# Designing a minibinder against a DUF1579 domain-containing protein

The target is a DUF1579 domain-containing protein from Pseudomonadota.

Target sequence: MGNAQNRSETVPVACPQALDVTALHLYGAWQARWDGVSEAATLTLGRSEDHPDGLRGTIRRPAGQSPAQALVAGDVDNGAFTLEESIDGRAISATWSGSFADQACGKEIRGTWTDTATRIERAFVLRKQPGWQ

Starting binder sequence: QKIKEIFEEFVKAVTSSDPLKAYEDFRKKVRKVLKEMNLTKEEQAKYMAKARKLAEEYLLKLAQ

Structure prediction before any mutation:
Amino acid sequence: MGNAQNRSETVPVACPQALDVTALHLYGAWQARWDGVSEAATLTLGRSEDHPDGLRGTIRRPAGQSPAQALVAGDVDNGAFTLEESIDGRAISATWSGSFADQACGKEIRGTWTDTATRIERAFVLRKQPGWQ
Amino acid sequence: QKIKEIFEEFVKAVTSSDPLKAYEDFRKKVRKVLKEMNLTKEEQAKYMAKARKLAEEYLLKLAQ
Repeated sequence: MGNAQNRSETVPVACPQALDVTALHLYGAWQARWDGVSEAATLTLGRSEDHPDGLRGTIRRPAGQSPAQALVAGDVDNGAFTLEESIDGRAISATWSGSFADQACGKEIRGTWTDTATRIERAFVLRKQPGWQ
Repeated sequence: QKIKEIFEEFVKAVTSSDPLKAYEDFRKKVRKVLKEMNLTKEEQAKYMAKARKLAEEYLLKLAQ
């Protein structure tokens, strides 16, 4: 009968302030949108095996967009969100730098996406998708 | 001083091994040094941003 009303004191804050967002708050699926680009992409983030406080995942763009899929790595520190893309694991193809919207519980990130080859910059918005649980 | 050494490690790793891992290692090592410097969180973020810009400038050179 081990189901006493045990209140776990280690449960992360459900709605962190922008400066308190951790990598754990970011696991899941995100809709990515860029200024001047009509179709959204899906960014999936999880825990980095190499850096437990870091992020790893993939981004998938709709058919006809390039690149269709890329690997990503990143982190969050002091309210700053960073991410790098690599299409084939051989070079970094783009970087993201952003911050968390106020009063959005860590679920909305805005910033600048930069193509490393061309230095073209686009504003982006990431919105966390509803998840299970 | 330590930041310059960390950047040089990044330069070698990004061209000869997994570039995402190289960038992850770079960020982690720079962050560790900044924490040792008794800086505010705002100052750490500012210097981290400068370190990232240096890395991005190098990546642009590689693309040319």

All structures and outcomes described here are computed predictions, unverified by measurement.

## Binder helix 2 and the target's strands

Trial 1 changes binder leucine 20 to glutamate. The leucine, in helix 2, lies against the target's strand residues Leu71, Val72, Ala73, Glu84 and Ser86. Given this substitution, the binder is expected to bind the target far worse. No reliable bound arrangement emerges, probably because a carboxylate is costly to bury on a partly nonpolar patch beside target Glu84. The starting design remains the parent sequence, which is replaced only when a variant does better.

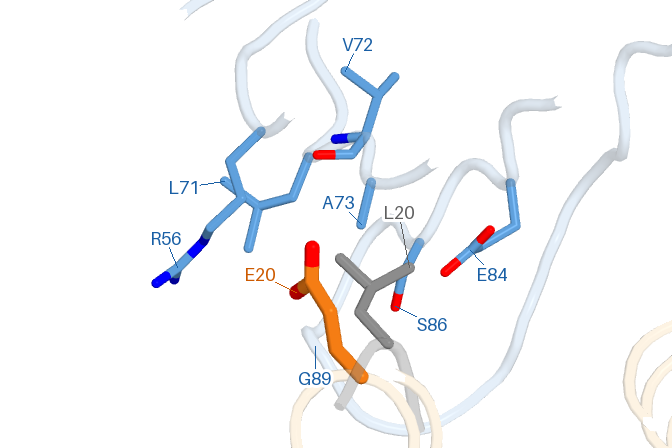
Binder leucine 20 (gray) to glutamate (orange), with target residues in blue, including Leu71, Ala73, Glu84 and Ser86. Throughout, dashed lines are the polar contacts of just the one model drawn; a bond that most other predictions lack is treated as absent in the text.

Trial 2 changes leucine 20 to phenylalanine, arginine 31 to methionine and alanine 45 to leucine. Binder Leu20 covers the strand patch, Arg31 forms salt bridges with target Asp75 and Asp77, and binder Ala45, in helix 3, grazes target Asn78. Judged against the parent sequence, the set confers diminished predicted binding. The binder's placement becomes uncertain. Losing the salt bridges is a plausible cause, but the three effects cannot be separated.

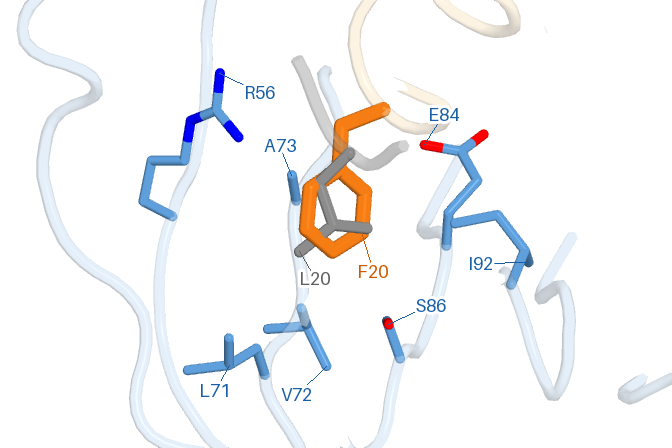
Leucine 20 to phenylalanine, near target Leu71, Ala73, Glu84 and Ile92.

Trial 3 changes glutamate 24 to lysine. This helix 2 glutamate forms a salt bridge with target Arg56, hydrogen-bonds to Ser48 and touches His51 and Ala73, although it lies near the like-charged Asp50. Predicted binding after this substitution deteriorates sharply. No dependable complex results, which suggests that pairing with target Arg56 matters more than relieving repulsion from Asp50.

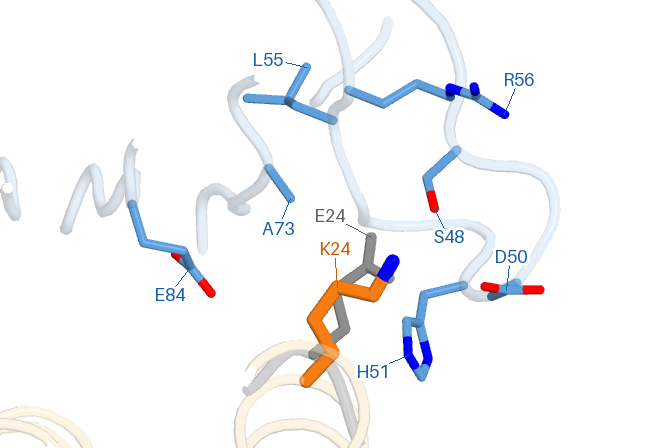
Glutamate 24 to lysine, near target Ser48, Asp50, His51 and Arg56.

Trial 4 combines glutamate 24 to lysine with arginine 52 to methionine and alanine 63 to valine. In helix 3, binder Arg52 touches target Thr82, pairs with Glu84 and hydrogen-bonds to the Trp96 backbone, while binder Ala63 brushes target Thr116 and Ala117. This variant is predicted to bind far less tightly than the parent sequence. Its position on the target is unresolved. The lysine alone could explain the loss, so we learn little about the other substitutions.

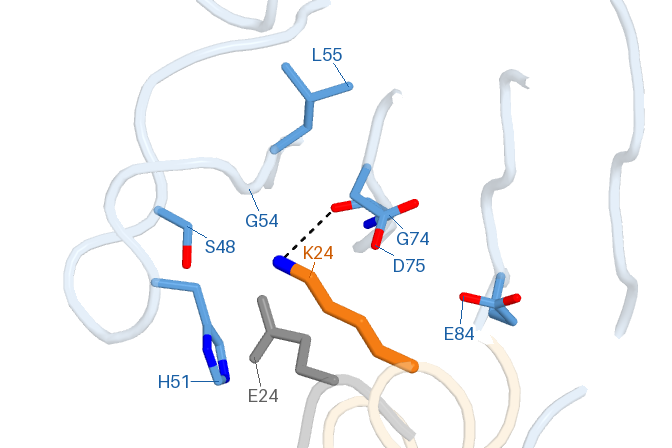
Glutamate 24 to lysine, near target Ser48, His51, Asp75 and Glu84.

Trial 5 changes proline 19 to phenylalanine, glutamate 24 to histidine and arginine 31 to histidine. Binder Pro19, at the start of helix 2, rests on the target loop from Gly89 to Ile92, and the other two supply the salt bridges already described. With these substitutions, the binder is expected to bind far worse. No trustworthy contacts can be assigned. Histidine is mostly neutral and probably replaces neither charge, though the phenylalanine may also contribute.

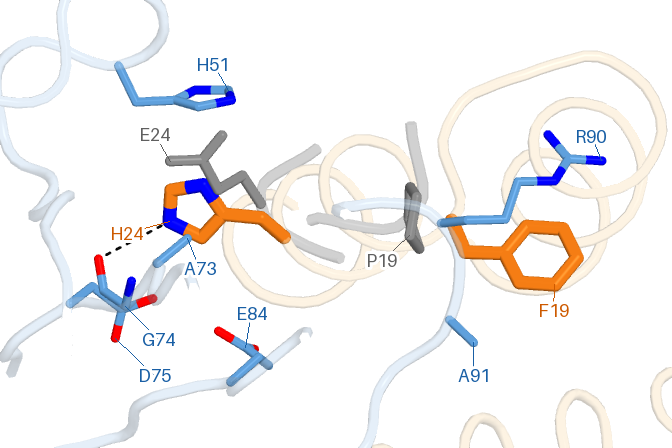
Glutamate 24 to histidine and proline 19 to phenylalanine, near target His51, Glu84, Arg90 and Ala91.

Trial 6 changes valine 14 to alanine and lysine 28 to phenylalanine. Binder Val14, in helix 1, has no lasting target contact, and Lys28, in helix 2, touches target His51. Relative to the parent sequence, the pair confers improved predicted binding. Binder Phe28 spreads over target His51, Asp53, Gly54 and Asp75, while binder Ala14 stays off the interface. The broad ring probably covers this surface better than a flexible lysine, although neither substitution is tested alone. Both enter the parent sequence.

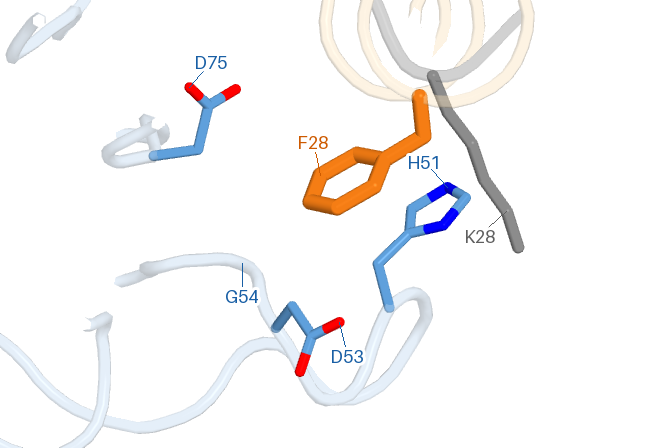
Lysine 28 to phenylalanine, near target His51, Asp53, Gly54 and Asp75.

## The rim around target Asn78 and Asp50

Trial 7 changes lysine 41 to isoleucine. This helix 3 lysine only just reaches target Asn78. Modelled binding after the substitution deteriorates greatly. Binder Ile41 sits more firmly against that asparagine, but binder Pro19 leaves target Ile92, and binder Arg27 loses its packing against target Asp75 and Thr82. Positive charge may be useful near this acidic surface, and a beta-branched residue may suit the helix poorly.

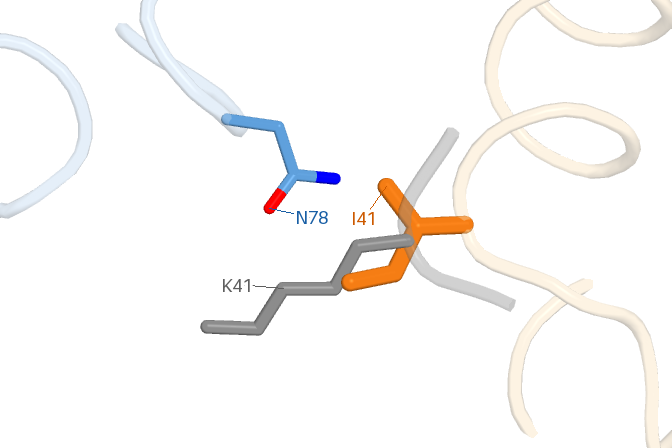
Lysine 41 to isoleucine, near target Asn78.

Trial 8 changes glutamate 24 to arginine and aspartate 25 to asparagine. The glutamate pairs with target Arg56, and the aspartate hydrogen-bonds to target His51. This variant is predicted to bind less tightly than the parent sequence. Binder Asn25 keeps the hydrogen bond, while Arg24 pairs with target Asp50 and touches Ala73. Binder Pro19 and Leu20 both lose some contact. The new salt bridge apparently does not compensate for what is given up.

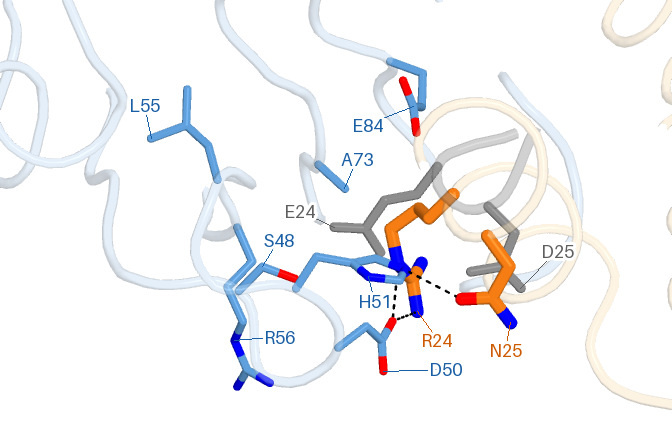
Glutamate 24 to arginine and aspartate 25 to asparagine, near target Asp50, His51, Arg56 and Ala73.

Trial 9 changes lysine 21 to glutamate and lysine 41 to threonine. The first lysine, in helix 2, skims target Asp50 and Arg56, and the second skims target Asn78. Given both substitutions, the binder is expected to bind far worse. It finds no well-defined place on the target. Removing two positive charges and adding a negative one may be unfavorable against so acidic a site.

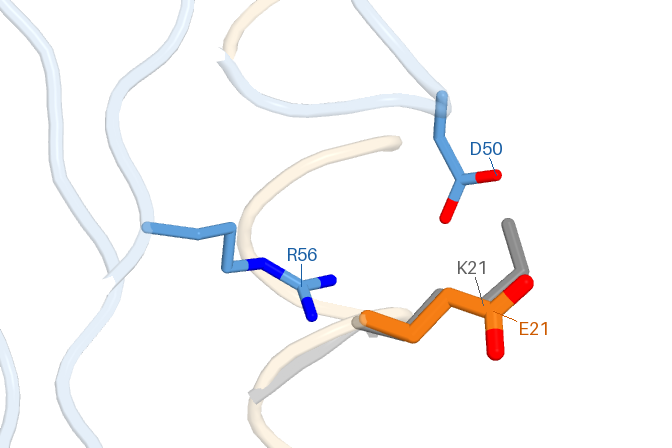
Lysine 21 to glutamate, near target Asp50 and Arg56.

## The acidic center and the binder's ends

Trial 10 changes proline 19 to leucine, glutamate 24 to tryptophan and arginine 52 to glutamine. In the parent sequence, these residues meet the target's Gly89 to Ile92 loop, Arg56 and Thr82, respectively. Judged against that sequence, the set confers diminished predicted binding. Binder Leu19 trades loop packing for a backbone hydrogen bond with target Arg90, and binder Gln52 hardly reaches target Thr82. The tryptophan lies across target Ala73, Gly74, Asp75, Thr82 and Glu84, where it may crowd binder Arg27, which loses its salt bridge to target Glu84.

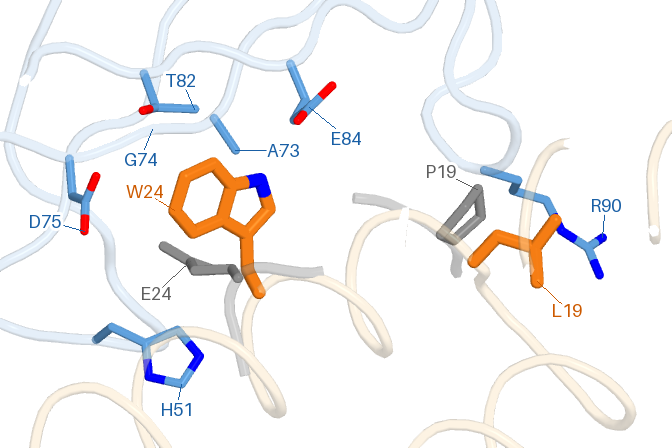
Glutamate 24 to tryptophan and proline 19 to leucine, near target Asp75, Thr82, Glu84 and Arg90.

Trial 11 changes arginine 27 to glutamine, alanine 45 to glutamate and leucine 59 to tryptophan. The arginine bridges target Asp75 and Glu84, the alanine grazes target Asn78, and the leucine, in helix 3, leans on target Ile92. Predicted binding after these substitutions deteriorates severely. No convincing complex forms. Neutral glutamine probably cannot satisfy the two carboxylates, although the added acid and the bulky ring may share responsibility.

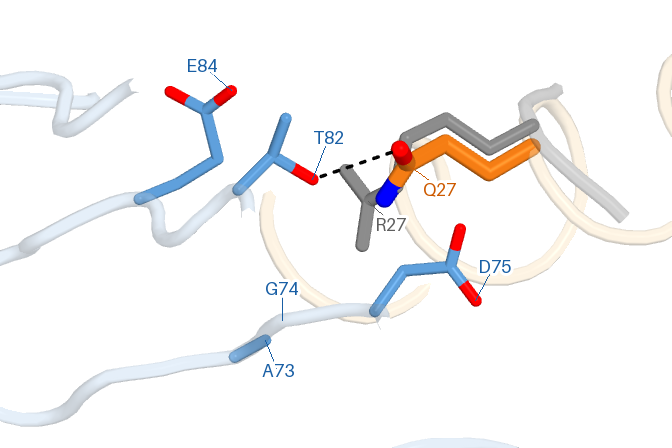
Arginine 27 to glutamine, near target Gly74, Asp75, Thr82 and Glu84.

Trial 12 changes glutamine 1 to methionine at the binder's amino terminus, which makes no persistent target contact. Taken alone, this variant is predicted to bind more tightly than the parent sequence. The methionine makes no steady contact either, so the interface does not explain the result. Binder Met1 is carried forward.

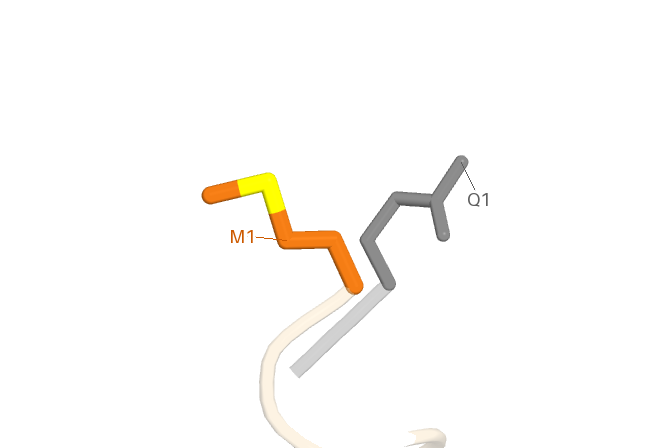
Glutamine 1 to methionine, with no target residue close enough to be drawn.

## The target's Ile92 loop and the flanks of the site

Trial 13 changes threonine 15 to lysine, proline 19 to valine and arginine 52 to asparagine. The threonine, in helix 1, lies off the interface, the proline rests on the target's Ile92 loop, and the arginine meets target Thr82. With this set, the binder is expected to bind far worse. Binder Lys15 finds no partner, Val19 stays on the loop and adds a backbone hydrogen bond to target Gly89, and binder Asn52 scarcely meets target Thr82. Binder Tyr23 loses contact with target Ile92. Replacing the rigid proline or the long arginine may shift how the helices sit.

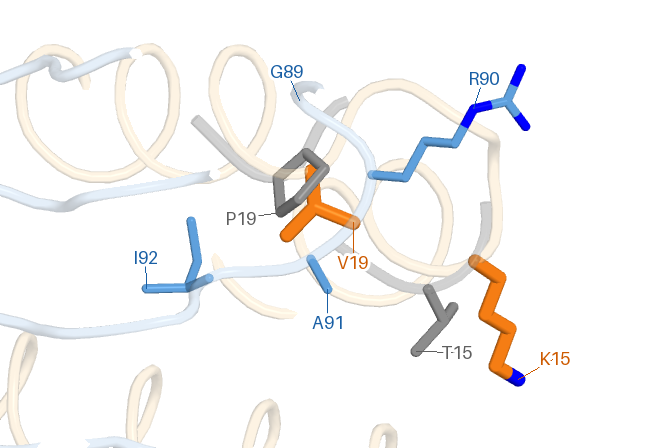
Proline 19 to valine and threonine 15 to lysine, with target Gly89, Arg90, Ala91 and Ile92.

Trial 14 changes tyrosine 23 to leucine. This helix 2 ring spans target Glu84 and Ile92. Compared with the parent sequence, the substitution confers diminished computed binding. Binder Leu23 still touches target Glu84 but misses Ile92, suggesting that the position needs the ring's reach.

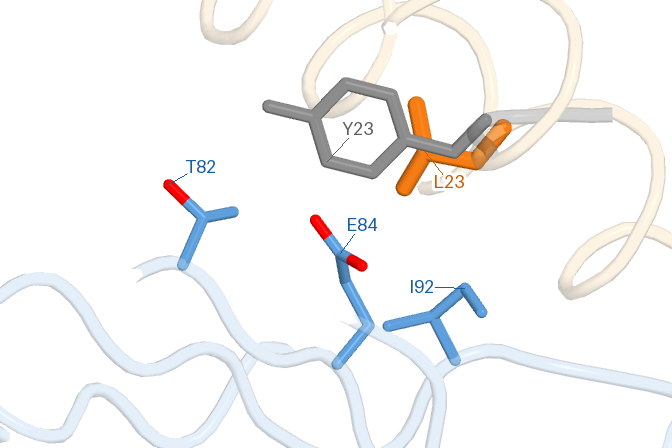
Tyrosine 23 to leucine, near target Thr82, Glu84 and Ile92.

Trial 15 changes lysine 41 to alanine, at the position that brushes target Asn78. Predicted binding after this substitution deteriorates. The contacts are essentially unchanged and offer no explanation. However, every replacement of binder Lys41 removes a positive charge, so lost attraction to the target is a reasonable inference.

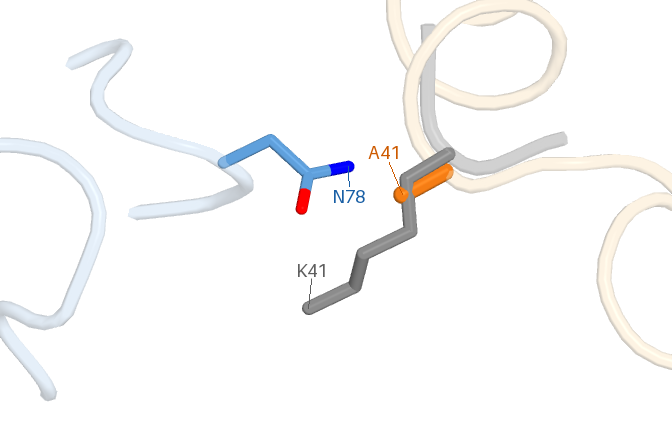
Lysine 41 to alanine, near target Asn78.

Trial 16 changes serine 17 to glutamate, leucine 20 to tyrosine and glutamine 64 to isoleucine. The serine, ending helix 1, skims target Gly89 and Arg90. The leucine covers target Leu71, Ala73, Glu84, Ser86 and Ile92, and the terminal glutamine grazes target Thr116, Ala117 and Arg119. This variant is predicted to bind more tightly than the parent sequence.

Binder Tyr20 hydrogen-bonds to the backbone of target Val72 and Ala73, lies across the strands and the Ile92 loop, and makes a main-chain hydrogen bond with target Arg90. Binder Ile64 settles against target Arg119. Binder Glu17 has no steady contact, but its neighbor Asp18 gains a salt bridge with target Arg90. The tyrosine's hydroxyl, absent from the phenylalanine of trial 2, may anchor the ring, although no variant isolates its effect. All three substitutions are kept.

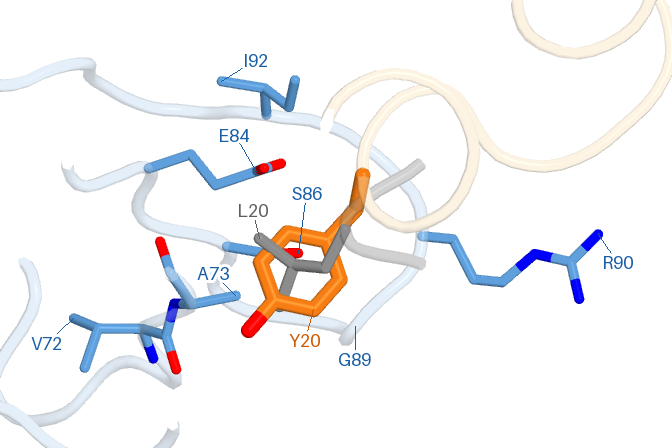
Leucine 20 to tyrosine, near target Val72, Ala73, Glu84, Arg90 and Ile92.

## The interface as a whole

The best design comes from trial 16 and is predicted to bind far better than the starting binder. Its new residues are Met1, Ala14, Glu17, Tyr20, Phe28 and Ile64.

Final binder sequence: MKIKEIFEEFVKAATSEDPYKAYEDFRFKVRKVLKEMNLTKEEQAKYMAKARKLAEEYLLKLAI

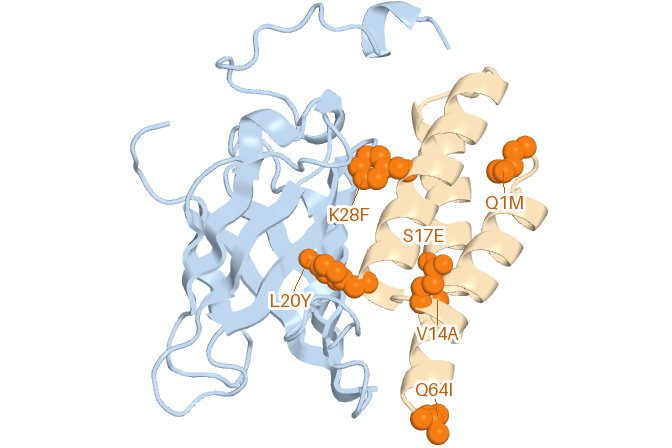
The final complex, with the target pale blue, the binder pale orange and side chains that differ from the start as orange spheres.

The predictions favor an interface carried by binder helix 2, with aromatic side chains at positions 20, 23 and 28. Tyrosine at 20 reaches the target's strand backbone, tyrosine at 23 extends to target Ile92, and phenylalanine at 28 covers the target's His51 loop. They also favor matched charges: glutamate at 24 for target Arg56, and arginines at 27 and 31 for target Asp75, Asp77 and Glu84. Lysine is preferred at 41, where it pairs with target Asp20 in the final complex. Binder Pro19, Arg52 and the nonpolar end of helix 3 appear worth keeping, although their support, like that for Tyr20, Arg27, Phe28 and Arg31, comes from combined substitutions.

The predictions disfavor an acid at binder position 20, a reversed charge at 24, a shorter aliphatic side chain at 23, and the removal of positive charges that face this largely acidic site.